# Minibinder design review: a blue copper domain target

The target is a bacterial blue (type 1) copper domain-containing protein.

Target sequence: MAYKKRCVLMALVGLWAGPLFAGGDHHHEHGSESSKVGLTVADSEATATIHVNMMDSMRYEFSPEPNFKSGDVVTFVITNKGKMLHEFSIGDEKEQISHRKMMQKMPDMVHEDGNTVSLQPGESKSLTWKFTGDSEVVFACNVPGHFEAGMVHRVTLNHK

Starting binder sequence: MSLEEALKKYLDDEISKEQLIKVLRKAYEKSPEEFRRIKEKFRDKLPPKKMEFVDTFDEEEKSE

All structures and changes in binding described here are computed predictions, not measurements.

## p.Lys22Val/p.Glu61Ile

This candidate makes two charged binder residues hydrophobic: Lys22 in helix 2 and Glu61 in helix 4. Their contacts are unknown because the starting design cannot be placed reliably on the target. Predicted binding is reduced. The candidate's placement is also uncertain, so contacts cannot explain the loss, and the starting design remains the parent sequence.

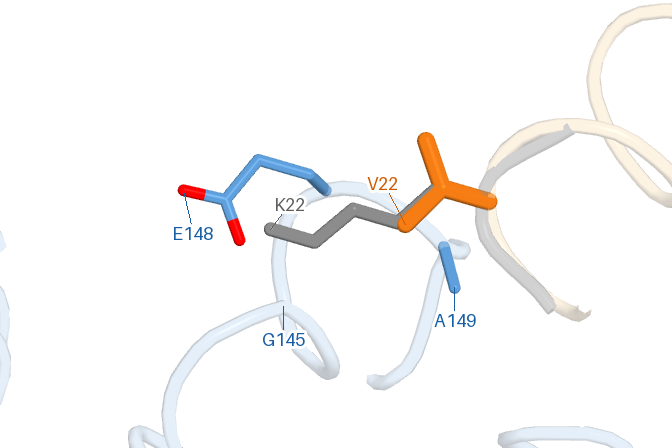
The p.Lys22Val site (old side chain gray, new orange) with target Gly145, Glu148 and Ala149 (blue), the old binder overlaid on the new pose. Dashes in these pictures mark polar contacts in a single prediction; only those that persist from model to model count as bonds in the text.

## p.Lys17Tyr/p.Phe53Leu

Binder Lys17 in helix 2 becomes aromatic and Phe53 in helix 4 loses its ring, neither having known partners. Predicted binding is essentially unchanged. Tyr17 lies against target Met58 and Met84, while Leu53 grazes target Asp56. These contacts bring no clear advantage, and neither mutation is kept.

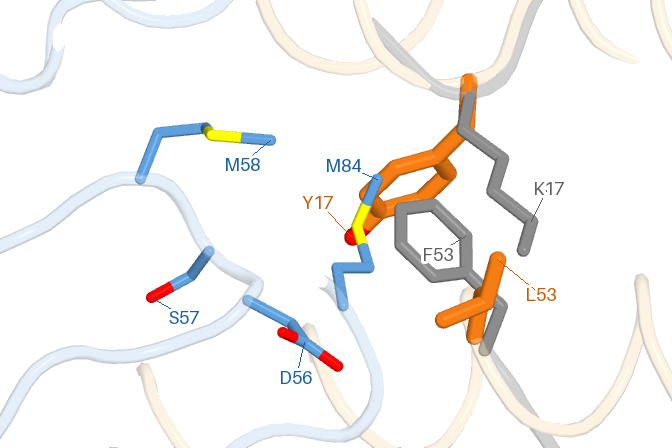
The p.Lys17Tyr/p.Phe53Leu sites with target Asp56, Ser57, Met58 and Met84.

## p.Glu61Asp/p.Glu64Lys

The binder's Glu61 is shortened, and Glu64 in its terminal loop reverses charge. Neither has assignable contacts in the parent sequence. The pair is expected to hurt binding and is dropped. No dependable binding mode emerges to suggest why.

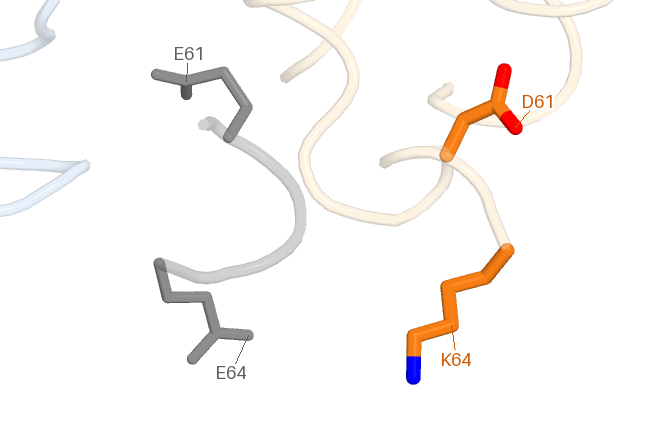
The p.Glu61Asp/p.Glu64Lys sites, the old binder overlaid on the new pose, with no target residue near enough to draw.

## p.Ile21Val

Binder Ile21, a helix 2 residue without established contacts, loses one carbon. This is predicted to improve binding, and the candidate becomes the parent sequence. The binder now takes a defined position, with Val21 against target Met58. The smaller hydrophobic side chain probably lets the helix sit more comfortably beside this strand.

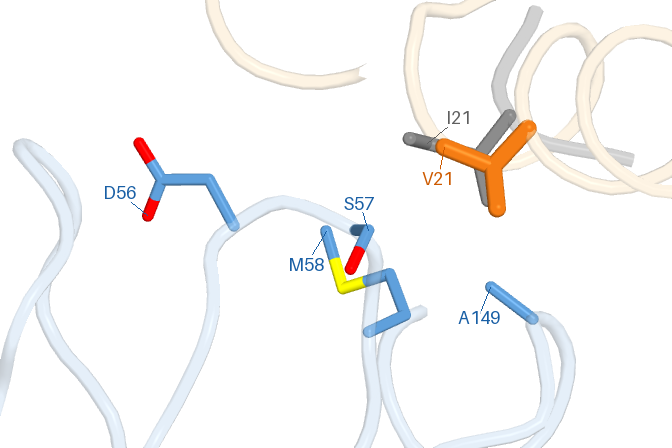
The p.Ile21Val site with target Asp56, Ser57, Met58 and Ala149.

## p.Lys22Val/p.Phe57Val

Valine replaces binder Lys22, which touches target Ala149, and Phe57 in helix 4, which touches target Ser57. The candidate is expected to be a stronger binder, and both mutations carry forward.

Each valine keeps its predecessor's partner. Elsewhere, binder Val21 reaches target Ser57, binder Thr56 meets target Asp56, and binder Arg25 gains a hydrogen bond to the backbone of target Met58. Compact side chains may let both helices approach more closely, although neither mutation can be credited alone.

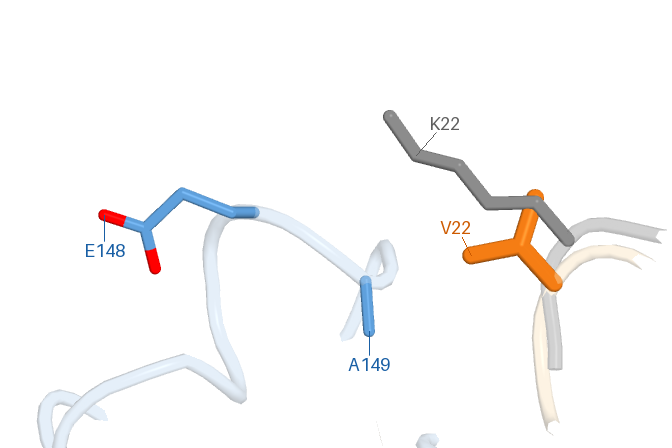
The p.Lys22Val site with target Glu148 and Ala149.

## p.Arg25Trp/p.Glu61Asp

Binder Arg25, in helix 2, rests against target Ser57 and Arg59 and hydrogen-bonds to the target backbone at Met58 and Ala149. Binder Glu61 hydrogen-bonds to target Ser57 and forms a salt bridge with target Arg59. Changing them to tryptophan and aspartate greatly reduces predicted binding, so the parent sequence stays. The candidate has no reliable placement, plausibly because a rigid indole cannot reproduce arginine's reach and multiple hydrogen-bond donors. The shorter acid may also contribute.

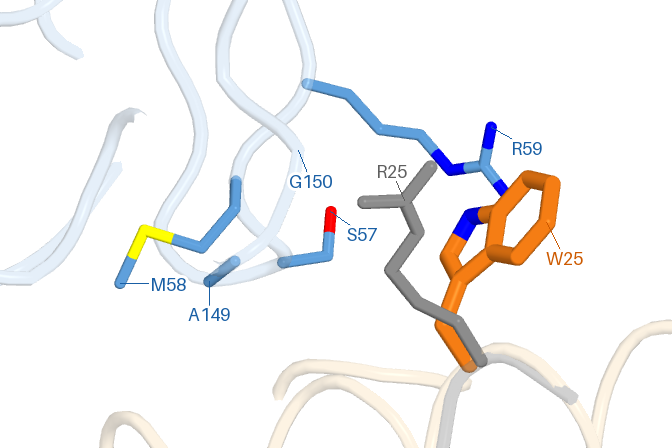
The p.Arg25Trp site overlaid on the parent's pose, with target Ser57, Met58, Arg59 and Ala149.

## p.Glu29Asp/p.Glu61Arg

Binder Glu29, in helix 2, and Glu61 both form salt bridges with target Arg59. Shortening the first and reversing the charge of the second is predicted to impair binding, and the pair is discarded.

Neither new residue holds a steady contact. Binder Glu64 leaves the vicinity of target Glu61 and pairs with target Arg59, while binder Arg25 loses its packing against that arginine and its hydrogen bond to target Met58. An added positive charge near target Arg59 may unsettle this region.

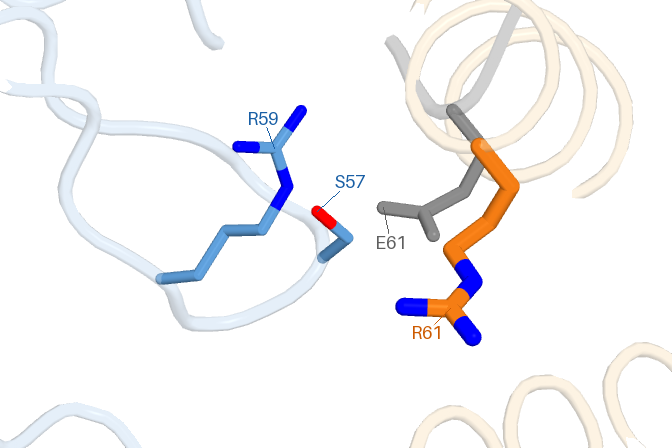
The p.Glu61Arg site with target Ser57 and Arg59.

## p.Glu29Lys/p.Glu61Leu

The same two binder partners of target Arg59 become lysine and leucine. The mutations are predicted to be tolerated, with binding about level, and are not adopted.

Lys29 finds no lasting partner, and Leu61 only brushes target Ser57 and Arg59. Binder Arg25 loses its hydrogen bond to target Met58 but also escapes the like charge of target Arg59, which may offset the losses. The two salt bridges thus appear dispensable in this setting.

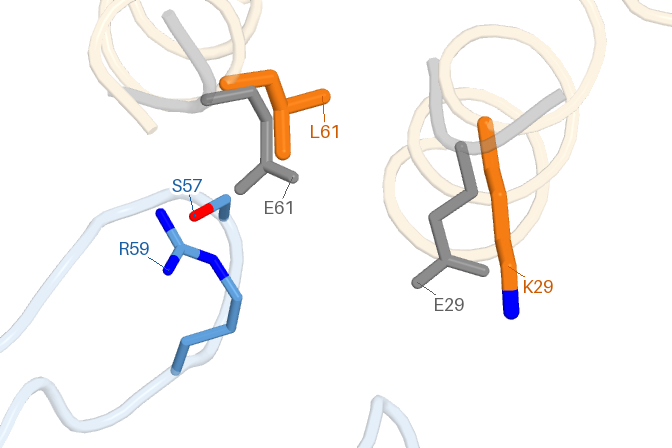
The p.Glu29Lys/p.Glu61Leu sites with target Ser57 and Arg59.

## p.Arg25Met/p.Glu60Gln

Methionine replaces the binder's backbone-bonding Arg25, and glutamine replaces Glu60 in helix 4. That glutamate lies against target Met55 and Asp56, hydrogen-bonding to the target backbone at Asp56 and Ser57 and to the serine's side chain. Predicted binding is sharply reduced, and the candidate is set aside. No trustworthy complex remains. Methionine cannot donate arginine's hydrogen bonds, and a neutral amide is a weaker acceptor than a carboxylate, so either mutation could be responsible.

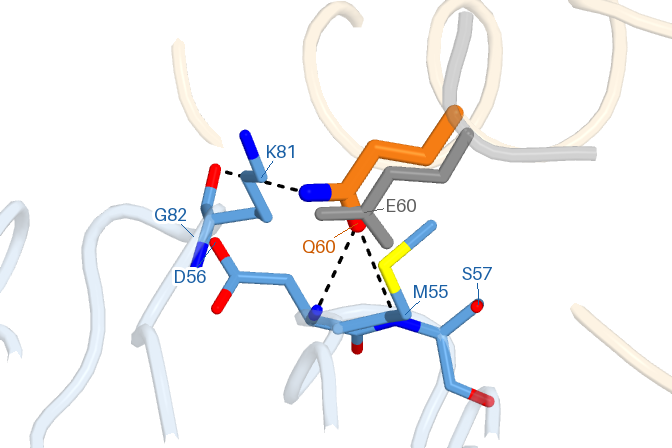
The p.Glu60Gln site with target Met55, Asp56 and Ser57.

## p.Glu18Leu/p.Glu60Arg

Binder Glu18, in helix 2, touches target Gly145 and hydrogen-bonds to target His146, while binder Glu60 holds the target's Asp56–Ser57 loop. With leucine and arginine in their places, the candidate is expected to be a much weaker binder and is not kept. Its position becomes uncertain. Neither new side chain can accept hydrogen bonds, which likely costs both helices a polar attachment.

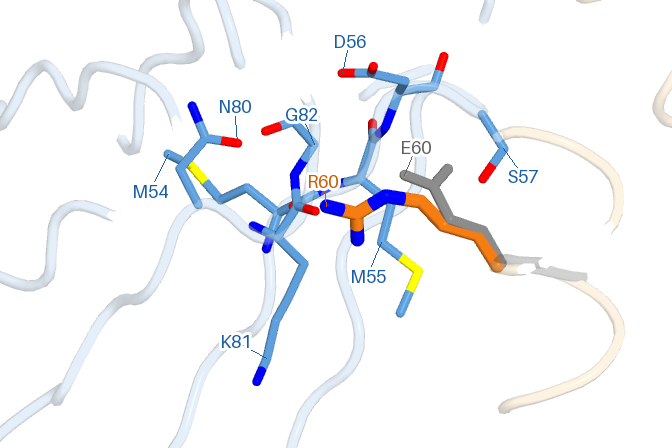
The p.Glu60Arg site overlaid on the parent's pose, with target Met55, Asp56, Ser57 and Lys81.

## p.Val21Ser/p.Val22Leu

Binder Val21 sits against target Ser57 and Met58, and binder Val22 against target Ala149. Making the first polar and the second larger is predicted to be very damaging, so both valines stay. The binder no longer docks convincingly. Serine probably offers too little nonpolar surface to the methionine, while leucine may crowd the alanine.

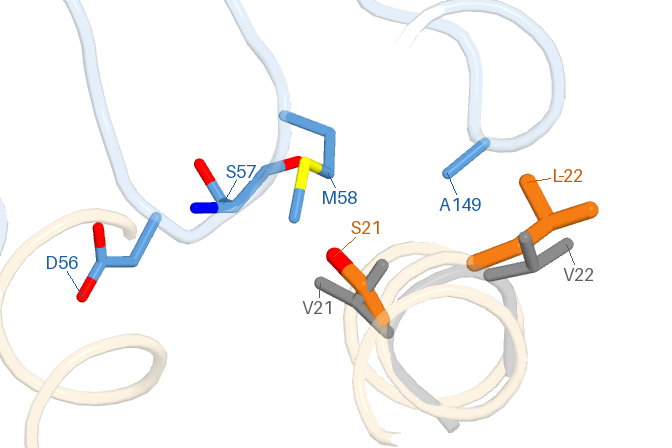
The p.Val21Ser/p.Val22Leu sites with target Ser57, Met58 and Ala149.

## p.Glu29Tyr/p.Glu61Gly

Tyrosine and glycine replace binder Glu29 and Glu61, the acids paired with target Arg59. Predicted binding falls steeply, and the parent sequence is retained. No new contacts can be assigned. Lost salt bridges alone are an unlikely cause, since lysine and leucine are tolerated here. Glycine may instead destabilize helix 4, or the tyrosine ring may fit poorly.

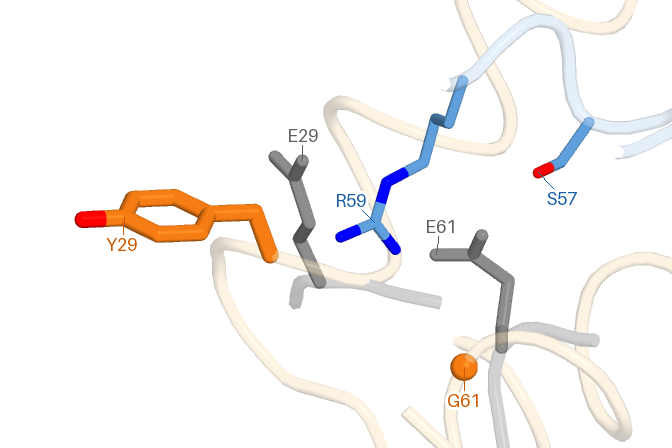
The p.Glu29Tyr/p.Glu61Gly sites with target Ser57 and Arg59.

## p.Val57Leu/p.Glu60Tyr

Binder Val57 touches target Ser57, and one helical turn away Glu60 hydrogen-bonds to the same target loop. Substituting leucine and tyrosine is expected to hurt binding severely, and neither is kept. The candidate lacks a credible binding mode. Extra bulk could push helix 4 away from the loop just as the carboxylate's hydrogen bonds disappear.

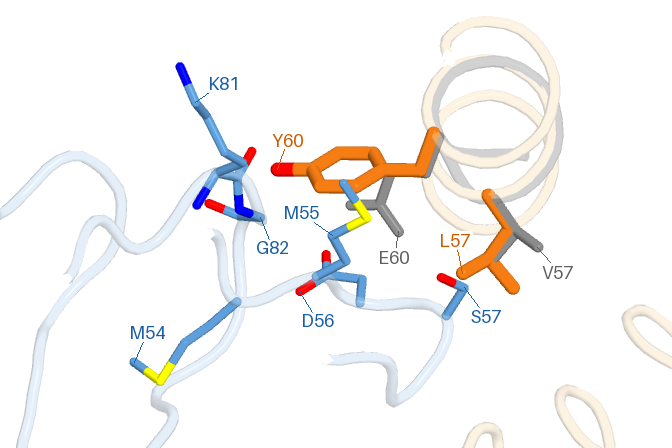
The p.Val57Leu/p.Glu60Tyr sites overlaid on the parent's pose, with target Met55, Asp56 and Ser57.

## p.Arg25Ser/p.Glu60His

Binder Arg25 and Glu60, both hydrogen-bonded to the target backbone, become serine and histidine. This is predicted to impair binding greatly, leaving the parent sequence in place. The complex is again unresolved. Serine is probably too short to span arginine's distance, and histidine is unlikely to accept several hydrogen bonds as glutamate can.

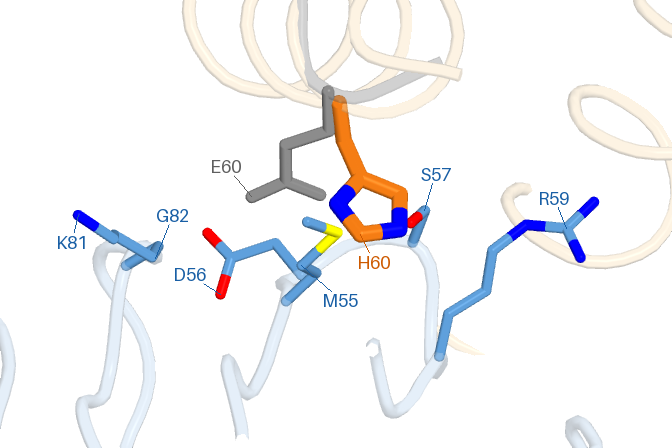
The p.Glu60His site overlaid on the parent's pose, with target Met55, Asp56, Ser57 and Arg59.

## p.Phe53Asn

Asparagine replaces binder Phe53, which makes only glancing contact with target Asp56 and Met84. Predicted binding is much reduced, and the mutation is rejected. The binder loses its defined placement, an effect those slight contacts do not explain. Since leucine is tolerated here in an earlier pair, a hydrophobic residue may be needed to support the binder's own helical packing.

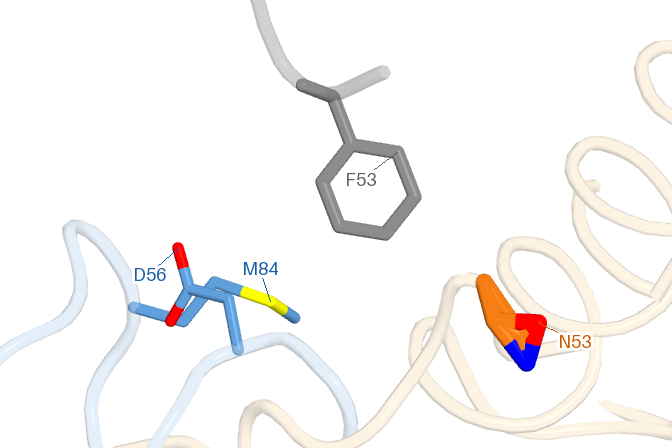
The p.Phe53Asn site overlaid on the parent's pose, with target Asp56 and Met84.

## p.Thr56Asp/p.Glu64Trp

Binder Thr56, in helix 4, rests against target Asp56, and binder Glu64 lies near the like charge of target Glu61. Changing them to aspartate and tryptophan is predicted to be highly advantageous, and this candidate becomes the parent sequence.

Binder Asp56 forms a salt bridge with target Lys83, despite being close to the target's own Asp56. Trp64 lies across target Arg59, Tyr60 and Glu61. The gain could come from the new charge pair, the relief of repulsion at the terminus, or the ring's cover of this strand; their shares are not separated.

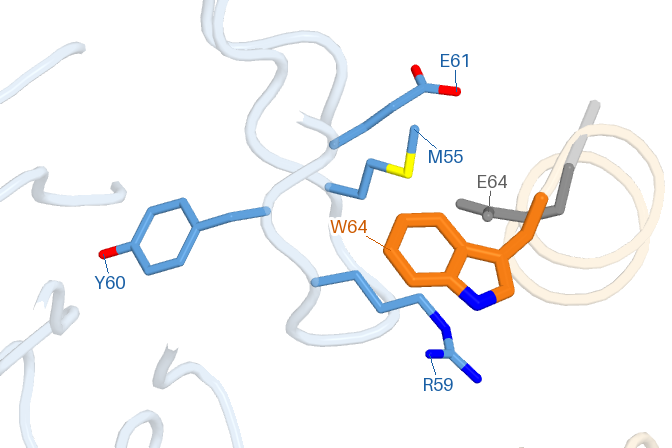
The p.Glu64Trp site with target Met55, Arg59, Tyr60 and Glu61.

## p.Trp64Tyr

Binder Trp64, spanning target Arg59 through Glu61, gives way to a smaller aromatic residue. Predicted binding is about the same, and tryptophan is retained. Tyr64 touches only target Arg59, suggesting that the indole's further contacts with target Tyr60 and Glu61 add little.

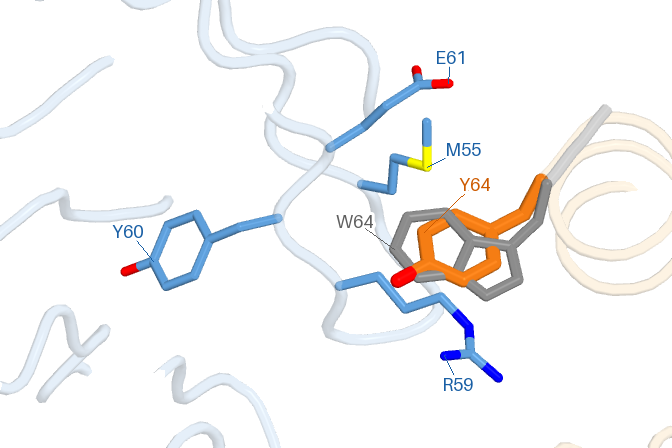
The p.Trp64Tyr site with target Met55, Arg59, Tyr60 and Glu61.

## p.Val21Met/p.Val22Ala

Binder Val21, against target Ser57 and Met58, grows to methionine, while binder Val22, against target Ala149, shrinks to alanine. The candidate is expected to be a far weaker binder and is dropped. It cannot be positioned with confidence. Methionine may overfill a site where valine already outperforms isoleucine, and alanine may fall short of its partner.

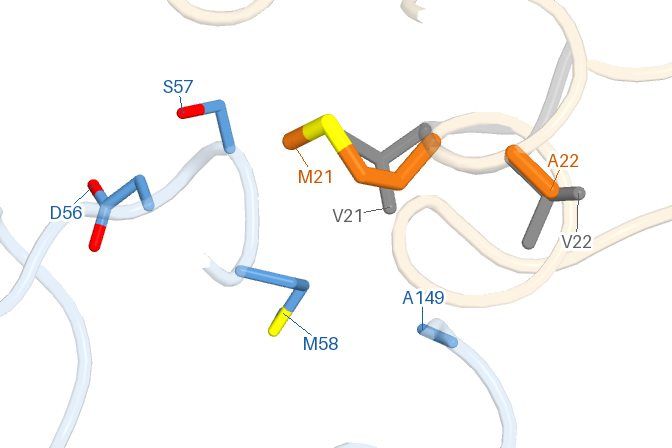
The p.Val21Met/p.Val22Ala sites overlaid on the parent's pose, with target Ser57, Met58 and Ala149.

## p.Ile21Val/p.Lys22Val/p.Thr56Asp/p.Phe57Val/p.Glu64Trp

The best design carries these five mutations. Its predicted binding is greatly improved over the start, and its interface is modelled with confidence.

Final binder sequence: MSLEEALKKYLDDEISKEQLVVVLRKAYEKSPEEFRRIKEKFRDKLPPKKMEFVDDVDEEEKSW

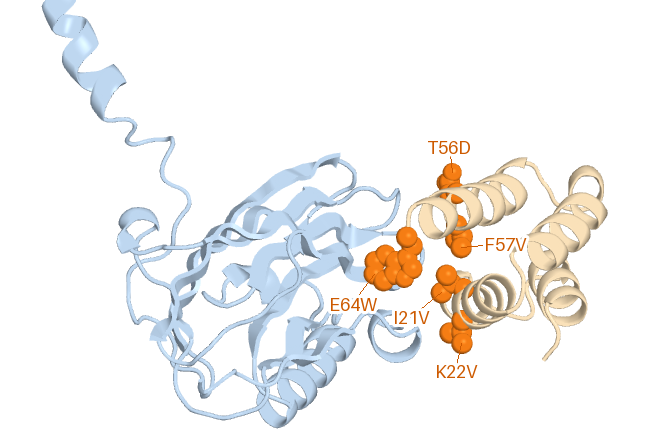
The whole final complex, with the target pale blue, the binder pale orange and side chains that differ from the start as orange spheres.

The predictions favor compact hydrophobic residues where binder helices 2 and 4 meet the target: valines at 21, 22 and 57, facing target Met58, Ala149 and Ser57 respectively. Around them, they favor long polar side chains. Binder Arg25 donates hydrogen bonds to the target backbone at Ser57 and Met58, binder Glu60 accepts them from the target's Asp56–Ser57 loop, and binder Glu18 engages target His146. Every candidate replacing one of these three has much weaker predicted binding, although none changes it alone.

At the edges, the favored combination is an acid at binder position 56, joining binder Glu52 at target Lys83, and an aromatic residue at 64 against target Arg59. The binder's acids at 29 and 61 can be exchanged for lysine and leucine, but no replacement tried improves predicted binding. The predictions argue against larger side chains at the three valines, polar residues at 21 or 53, and the tested pairs that put alanine at 22 or glycine, aspartate or arginine at 61.